Student: The target is a Holliday junction resolvase, with this sequence: MNTLEFKLNLRPQAHQSFKIGRGGIKYKPKKIVDYQNYLRTLVGEQLPNNFVIIPAGTPIIVEYIEYSYAYLKSTPKKRRVPNMPKVTKPDLQDNLNKAFFDALEGLLYEQDQNIVEIKNMSKFYSDSDYIKVKFVY

The starting nanobody is: QVQLQESGGGLVQAGGSLRLSCAASGNTSGLRFMGWYRQAPGKEREFVAAIRDNGLIIYADSVKGRFTISRDNAKNTVYLQMNSLKPEDTAVYYCASIARGYWGQGTQVTVSS

Predicted starting complex, target first:
């Protein structure tokens, strides 16, 4: 059994669909491209030196994934409870997860379909923007 | 502290090639990912490519197949071989130590049609 755990100091962003440019050419919006490239560098920095990409066919369990956003400046200090639930966009299961796990394909695992279970996922406010995640395989 | 020095920029015709170099000096221990960003006039700086000390490489989609990043760890130097250059590759190219936040002063690449 192998485990990989990351804390990634960046603001979580949701997936954005491809846009159609001039001549019908499909393209991914620059904001999500920049996010996913930066995400890949943060994960890659934290990989063990001898890490080998997880091959297709190997089951991966995500023990947890946490999407933290810094408290809004308008949020009073007495309402700033630890891990305050974020009940606003972006959507957790469709948009945040897709942006995150798509970015790691080809870096951490050969195919995102290797992921067979996500046990805990959450979205909240805290003192800083980050993503925490644990992979077991 | 780390100093990053780019070289190899210049003017080249579309379809041409250039090779950029970035030499790191100073306290270079712990430089894992080193790479390249670029900034065209009036645009935000964008990621181009990065290479880790263990050989792990990340490319932006816009440069895959045309640019090749490589690294000589003994010389603390990173290279960017840029082939099949297009006018849209025109920018100032910055070397960066991504996790440490060090940046070079940039080198101009101009691709004329």
């Amino acid at each position: 059994m192998n485990t990989l755990e990351f804390k990634l100091n960046l603001r979580p962003q949701a997936h954005q669909s491809f846009k159609i440019g001039r001549g019908g050419i499909k393209y991914k919006p620059k904001k999500i491209v920049d996010y996913q490239n930066y995400l890949r560098t943060l994960v890659g920095e934290q990989l063990p030196n001898n890490f080998v990409i997880i091959p297709a066919g190997t089951p991966i369990i995500v023990e947890y994934i946490e999407y933290s956003y810094a408290y809004l400046k308008s949020t009073p200090k007495k309402r700033r409870v630890p891990n305050m639930p974020k009940v606003t966009k972006p959507d957790l299961q469709d948009n945040l997860n897709k942006a995150f796990f798509d970015a790691l394909e080809g870096l951490l695992y050969e195919q995102d379909q290797n992921i067979v279970e996500i046990k805990n996922m959450s979205k909240f406010y805290s003192d800083s923007d980050y993503i925490k995640v644990k992979f077991v395989y | 502290q780390v100093q990053l020095q780019e070289s190899g920029g210049g003017l080249v015709q579309a379809g041409g090639s250039l090779r950029l170099s970035c030499a790191a000096s100073g306290n270079t221990s712990g430089l894992r990912f080193m790479g390249w960003y670029r900034q065209a006039p009036g645009k935000e700086r964008e990621f181009v490519a990065a290479i880790r000390d263990n050989g792990l490489i990340i490319y932006a989609d816009s440069v895959k197949g045309r640019f090749t990043i490589s690294r000589d760890n003994a010389k603390n130097t990173v290279y960017l071989q840029m082939n099949s250059l297009k006018p849209e590759d025109t920018a100032v190219y910055y070397c960066a130590s991504i996790a440490r936040g060090y940046w070079g002063q940039g080198t101009q690449v101009t691709v004329s049609s």

How does it sit?

Tutor: All structures and effects here come from computation, not experiment, and numbering is sequential along each chain. The nanobody lies along a target helix and the loop after it. Its F33, I98 and framework F47 meet target T41, while L56 and I58 cover target R40, T41, G44 and L107. Its R32, R52 and N54 hydrogen-bond to the helix end and loop. This design is our first template.

Student: What does R52K do to binding?

Tutor: It greatly weakens predicted binding. In CDR2, R52 hydrogen-bonds to target N49 and the backbone of G44 and L47, whereas the lysine mutant has no reliable pose. Lysine keeps the charge, but its single amino group probably cannot bridge as many acceptors as arginine's branched tip.

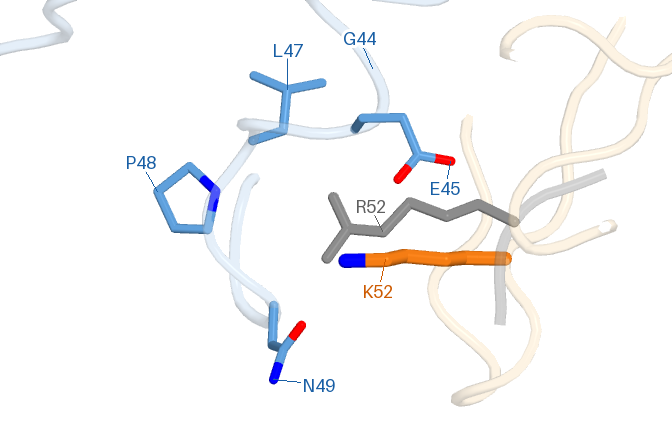
R52K beside target G44, L47 and N49, with the old side chain gray, the new one orange and the target's residues blue. Throughout, dashed lines are the polar contacts of just the one model drawn; the text follows the consensus of the predictions, so the two can differ.

Student: Does F33W compromise binding relative to the template?

Tutor: Yes, severely, by prediction. F33 in CDR1 rests against target T41, G44 and E45, and its backbone hydrogen-bonds to E45. With tryptophan, the complex cannot be placed with confidence. The double ring may be too bulky so close to the helix.

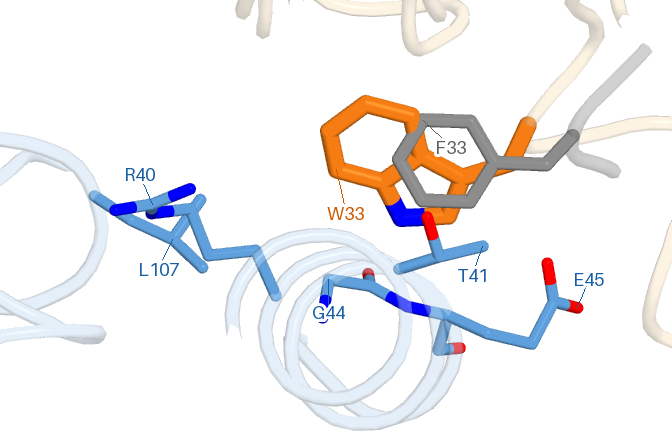
F33W with target T41, G44 and E45.

Student: Does L56I compromise recognition of the target?

Tutor: No, predicted recognition is about the same. L56 in CDR2 touches target G44 and L107, while isoleucine touches L47 instead. One nonpolar contact seems to serve as well as another, and the template keeps leucine.

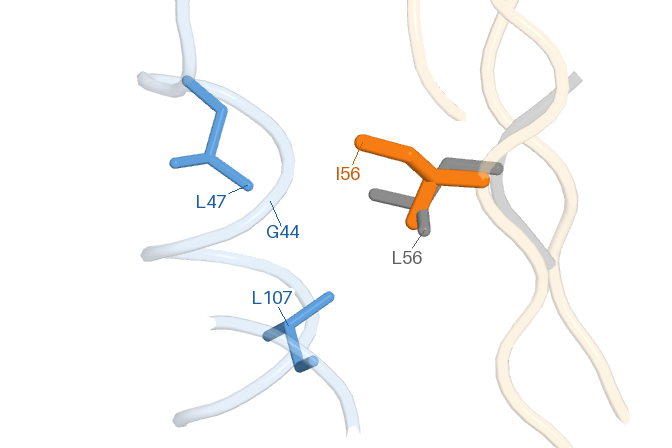
L56I among target G44, L47 and L107.

Student: What does N54D do to binding?

Tutor: It greatly strengthens predicted binding. This CDR2 residue's hydrogen bond moves from the backbone of target N49 to that of N50. Binder R52 gives up its bond to N49 but gains one to the P48 backbone, and both R52 and L56 now lie against target L47. Binder R32 loses its contacts with E45. Aspartate can accept a bond from a backbone NH, and may thereby seat CDR2 better against the loop. This mutant becomes the template.

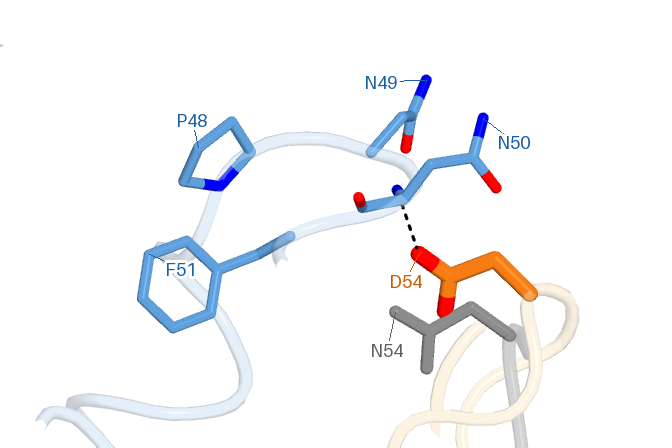
N54D next to target P48, N49, N50 and F51.

Student: Does F33H compromise binding relative to the new template?

Tutor: Yes, the predicted loss is large. Phenylalanine covers target T41, G44 and E45, but histidine yields no dependable pose. Its ring is smaller and polar, and burying those nitrogens without partners is probably costly.

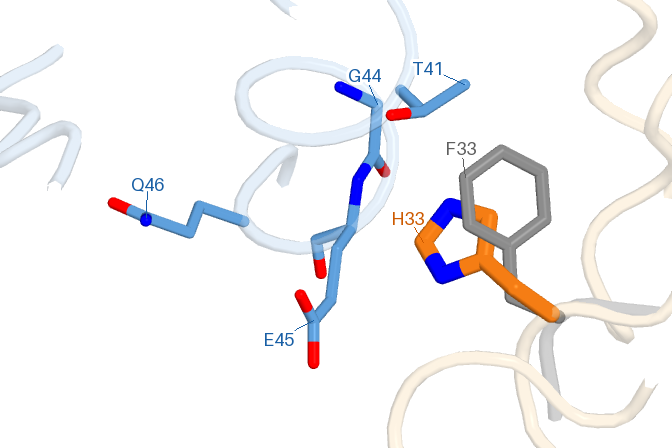
F33H laid onto the template's pose, with target T41, G44 and E45.

Student: Does F33R compromise recognition?

Tutor: Yes, predicted recognition suffers badly. The ring's packing on the helix gives way to an uncertain pose. Although target E45 offers an opposite charge, this spot appears to favor nonpolar packing over a long, charged side chain.

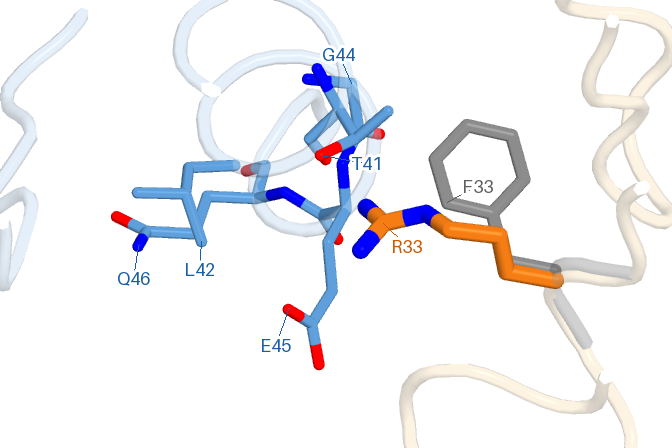
F33R laid onto the template's pose, near target T41, G44 and E45.

Student: What does F33L do to binding?

Tutor: It strengthens predicted binding. Leucine keeps the contacts with target T41 and E45, drops G44, and restores the backbone hydrogen bond to E45 seen in the starting design. Binder I58 loses touch with target L107. A smaller, still nonpolar side chain may let the backbone settle against the helix. The template now carries N54D/F33L.

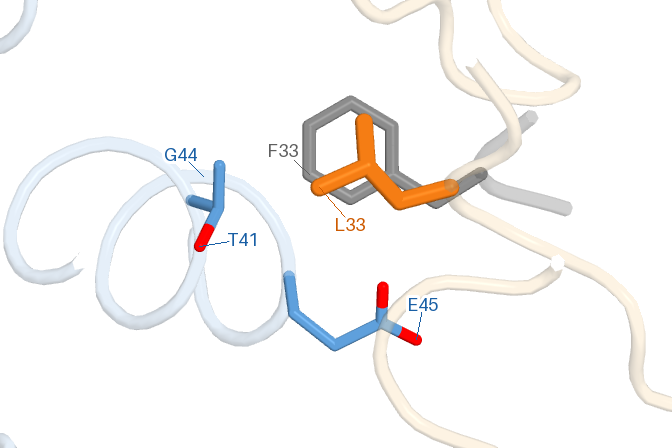
F33L against target T41, G44 and E45.

Student: Does R52I compromise binding relative to that template?

Tutor: Yes, it is predicted to bind far worse. R52 here bonds to the backbone of target G44, L47 and P48 and leans on L47. With isoleucine, no convincing pose emerges. It could offer nonpolar contact, but its side chain has no donors for those carbonyls.

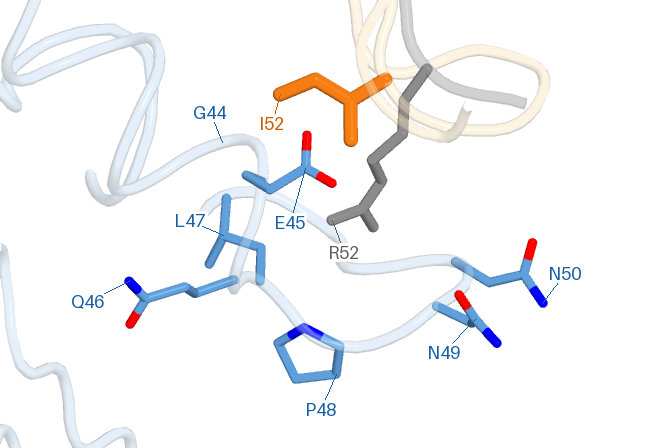
R52I laid onto the template's pose, with target G44, L47, P48 and their neighbors.

Student: Does L33H/I58E compromise recognition?

Tutor: Yes, heavily, in the prediction. L33 sits on target T41 and E45, and I58 in CDR2 on target R40, but the double mutant has no reliable pose. Histidine at 33 already fares badly alone, so it could account for the loss, and glutamate's share cannot be separated.

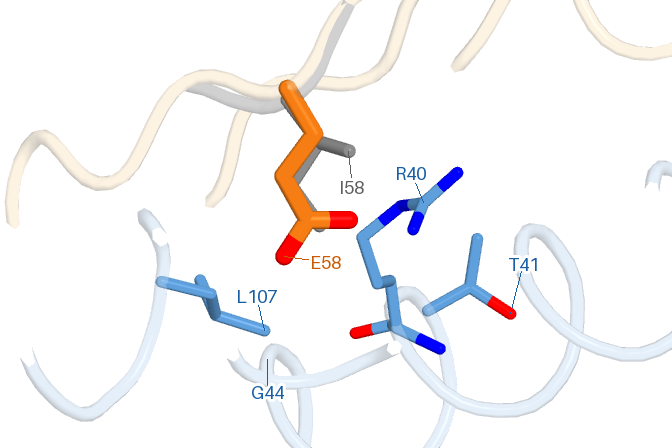
I58E laid onto the template's pose, near target R40, T41, G44 and L107.

Student: What does R52H do to binding?

Tutor: It sharply weakens predicted binding. Arginine's bonds to the backbone of target G44, L47 and P48 give way to an unresolved pose. Histidine can donate a hydrogen bond, but is short and mostly uncharged. Together with lysine and isoleucine, it suggests that both arginine's reach and its multiple donors matter.

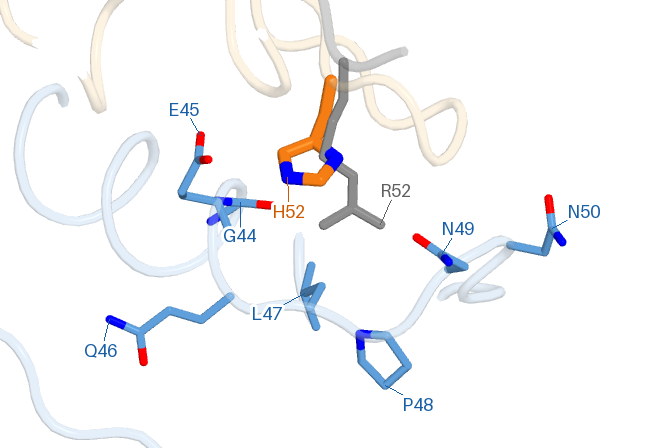
R52H laid onto the template's pose, beside target G44, L47, P48 and their neighbors.

Student: Does D53N/I98W compromise binding relative to the template?

Tutor: No, it's a predicted improvement. Position 53 in CDR2 has no steady target contact before or after. In CDR3, I98 only packs against target T41, whereas tryptophan touches both T41 and E45 and hydrogen-bonds to T41. Binder R32 gains contact with E45 and a bond to the L47 backbone, I58 regains L107, and A99 loses E45. Tryptophan's broad ring and NH offer a plausible explanation, but neither replacement appears alone, so neither can take the credit. Both join the template.

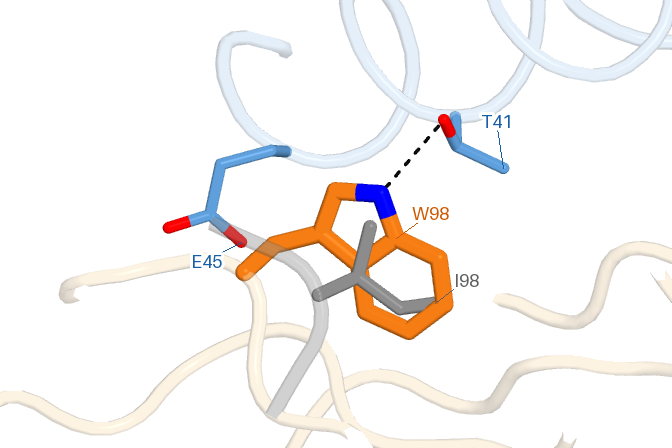
I98W with target T41 and E45.

Student: Does I58D compromise recognition?

Tutor: Yes, predicted recognition falls steeply. I58 lies against target R40 and L107, and aspartate leaves the pose uncertain. An acid near arginine might seem attractive, but isoleucine probably uses R40's hydrocarbon stem and L107 as a nonpolar surface. That would also fit the mutant containing I58E.

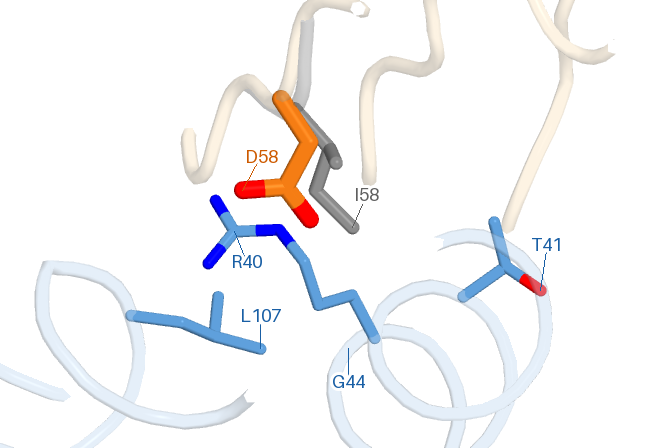
I58D laid onto the template's pose, near target R40, T41, G44 and L107.

Student: What does R32Y do to binding?

Tutor: It weakens predicted binding a great deal. R32 in CDR1 rests on target E45 and hydrogen-bonds to N49 and the backbone of E45 and L47. The tyrosine mutant has no trustworthy pose. A rigid ring with one hydroxyl is unlikely to reach all those partners.

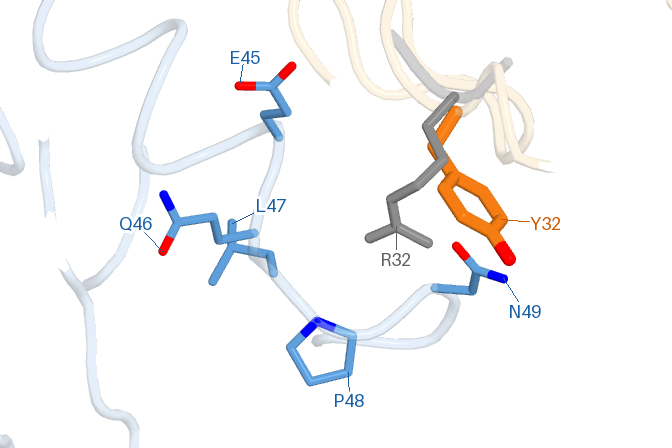
R32Y beside target E45, L47 and N49.

Student: Does D54N compromise binding relative to the template?

Tutor: Yes, it is predicted to bind worse, though it keeps a defined pose. The hydrogen bond returns from the backbone of target N50 to that of N49. Binder R52 regains N49 but stops packing on L47, R32 loses N49, and L56 picks up G44. This reversal supports aspartate's advantage even with the other replacements present, so D54 stays.

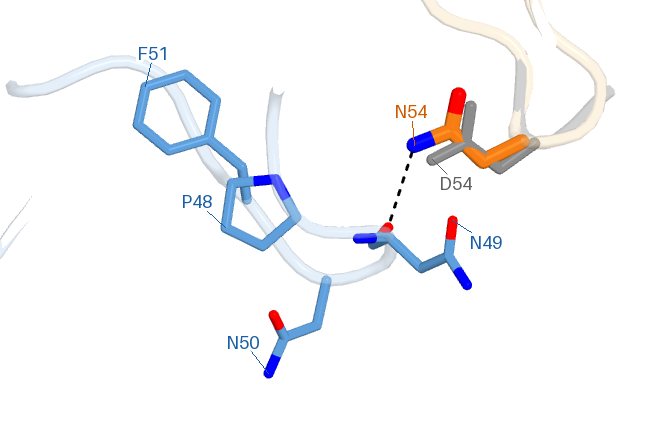
D54N next to target P48, N49, N50 and F51.

Student: Does L33V compromise recognition?

Tutor: Yes, predicted recognition is much poorer. Leucine packs against target T41 and E45 and bonds to E45 through its backbone, while valine gives no dependable pose. Being nonpolar is apparently not enough: valine is shorter and branches nearer the backbone, so it may fail to fill the space.

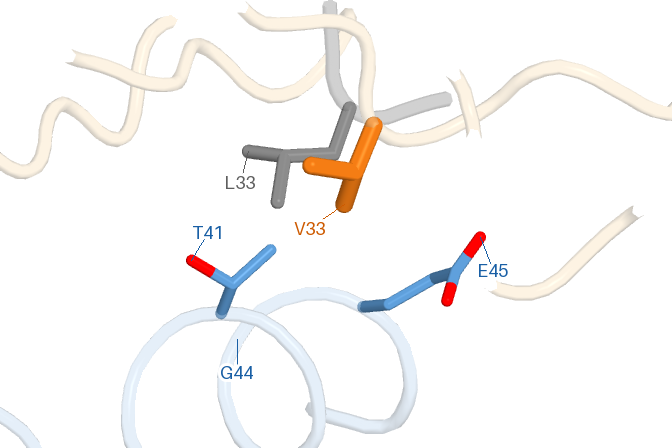
L33V against target T41, G44 and E45.

Student: What does R32I do to binding?

Tutor: It greatly weakens predicted binding. Arginine's contacts with target E45, L47 and N49 give way to an uncertain pose. Isoleucine has no side-chain donors, and, as with tyrosine, the likely problem is losing that hydrogen-bond network.

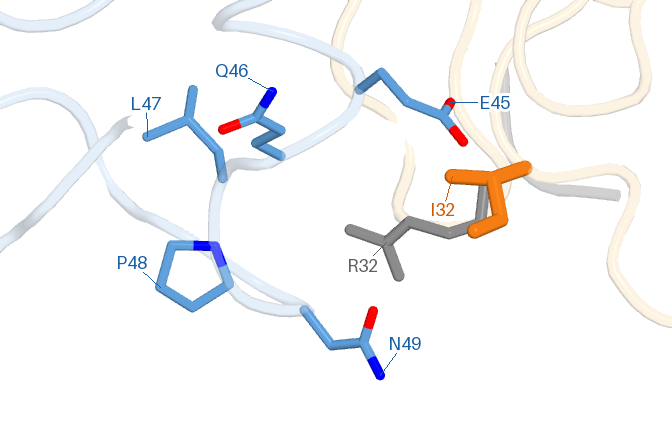
R32I laid onto the template's pose, near target E45, L47 and N49.

Student: Which design comes out best overall?

Tutor: The F33L/D53N/N54D/I98W mutant, which has a confidently modelled interface and is predicted to bind far better than the start. Its sequence is: QVQLQESGGGLVQAGGSLRLSCAASGNTSGLRLMGWYRQAPGKEREFVAAIRNDGLIIYADSVKGRFTISRDNAKNTVYLQMNSLKPEDTAVYYCASWARGYWGQGTQVTVSS

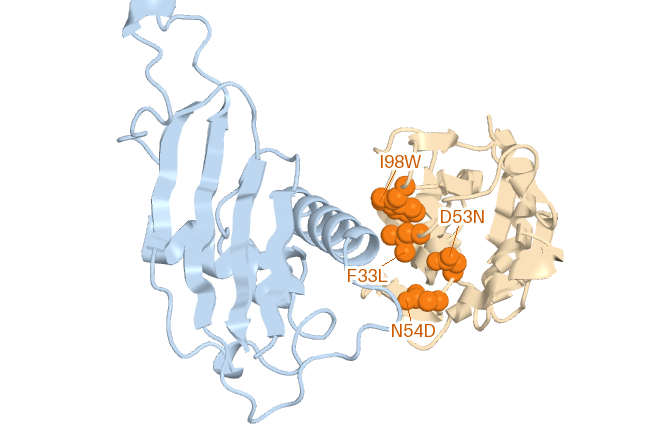
The final complex, with the target pale blue, the binder pale orange and the side chains that differ from the start as orange spheres.

Student: So what does this target want from a binder?

Tutor: The predictions favor hydrogen bonds to the helix end and loop, with well-fitted nonpolar packing along the helix. Binder R32 and R52 supply donors to the backbone of target G44, E45, L47 and P48, and D54 engages the N50 backbone. Against target T41 and E45, position 33 does best with leucine and tolerates phenylalanine, while W98 is favored in combination with N53. Position 58 suits isoleucine against target R40 and L107, and position 56 accepts leucine or isoleucine. The predictions argue against replacing either arginine, even with lysine at 52, against an acid at 58, and against anything polar, bulkier than phenylalanine or as short as valine at 33.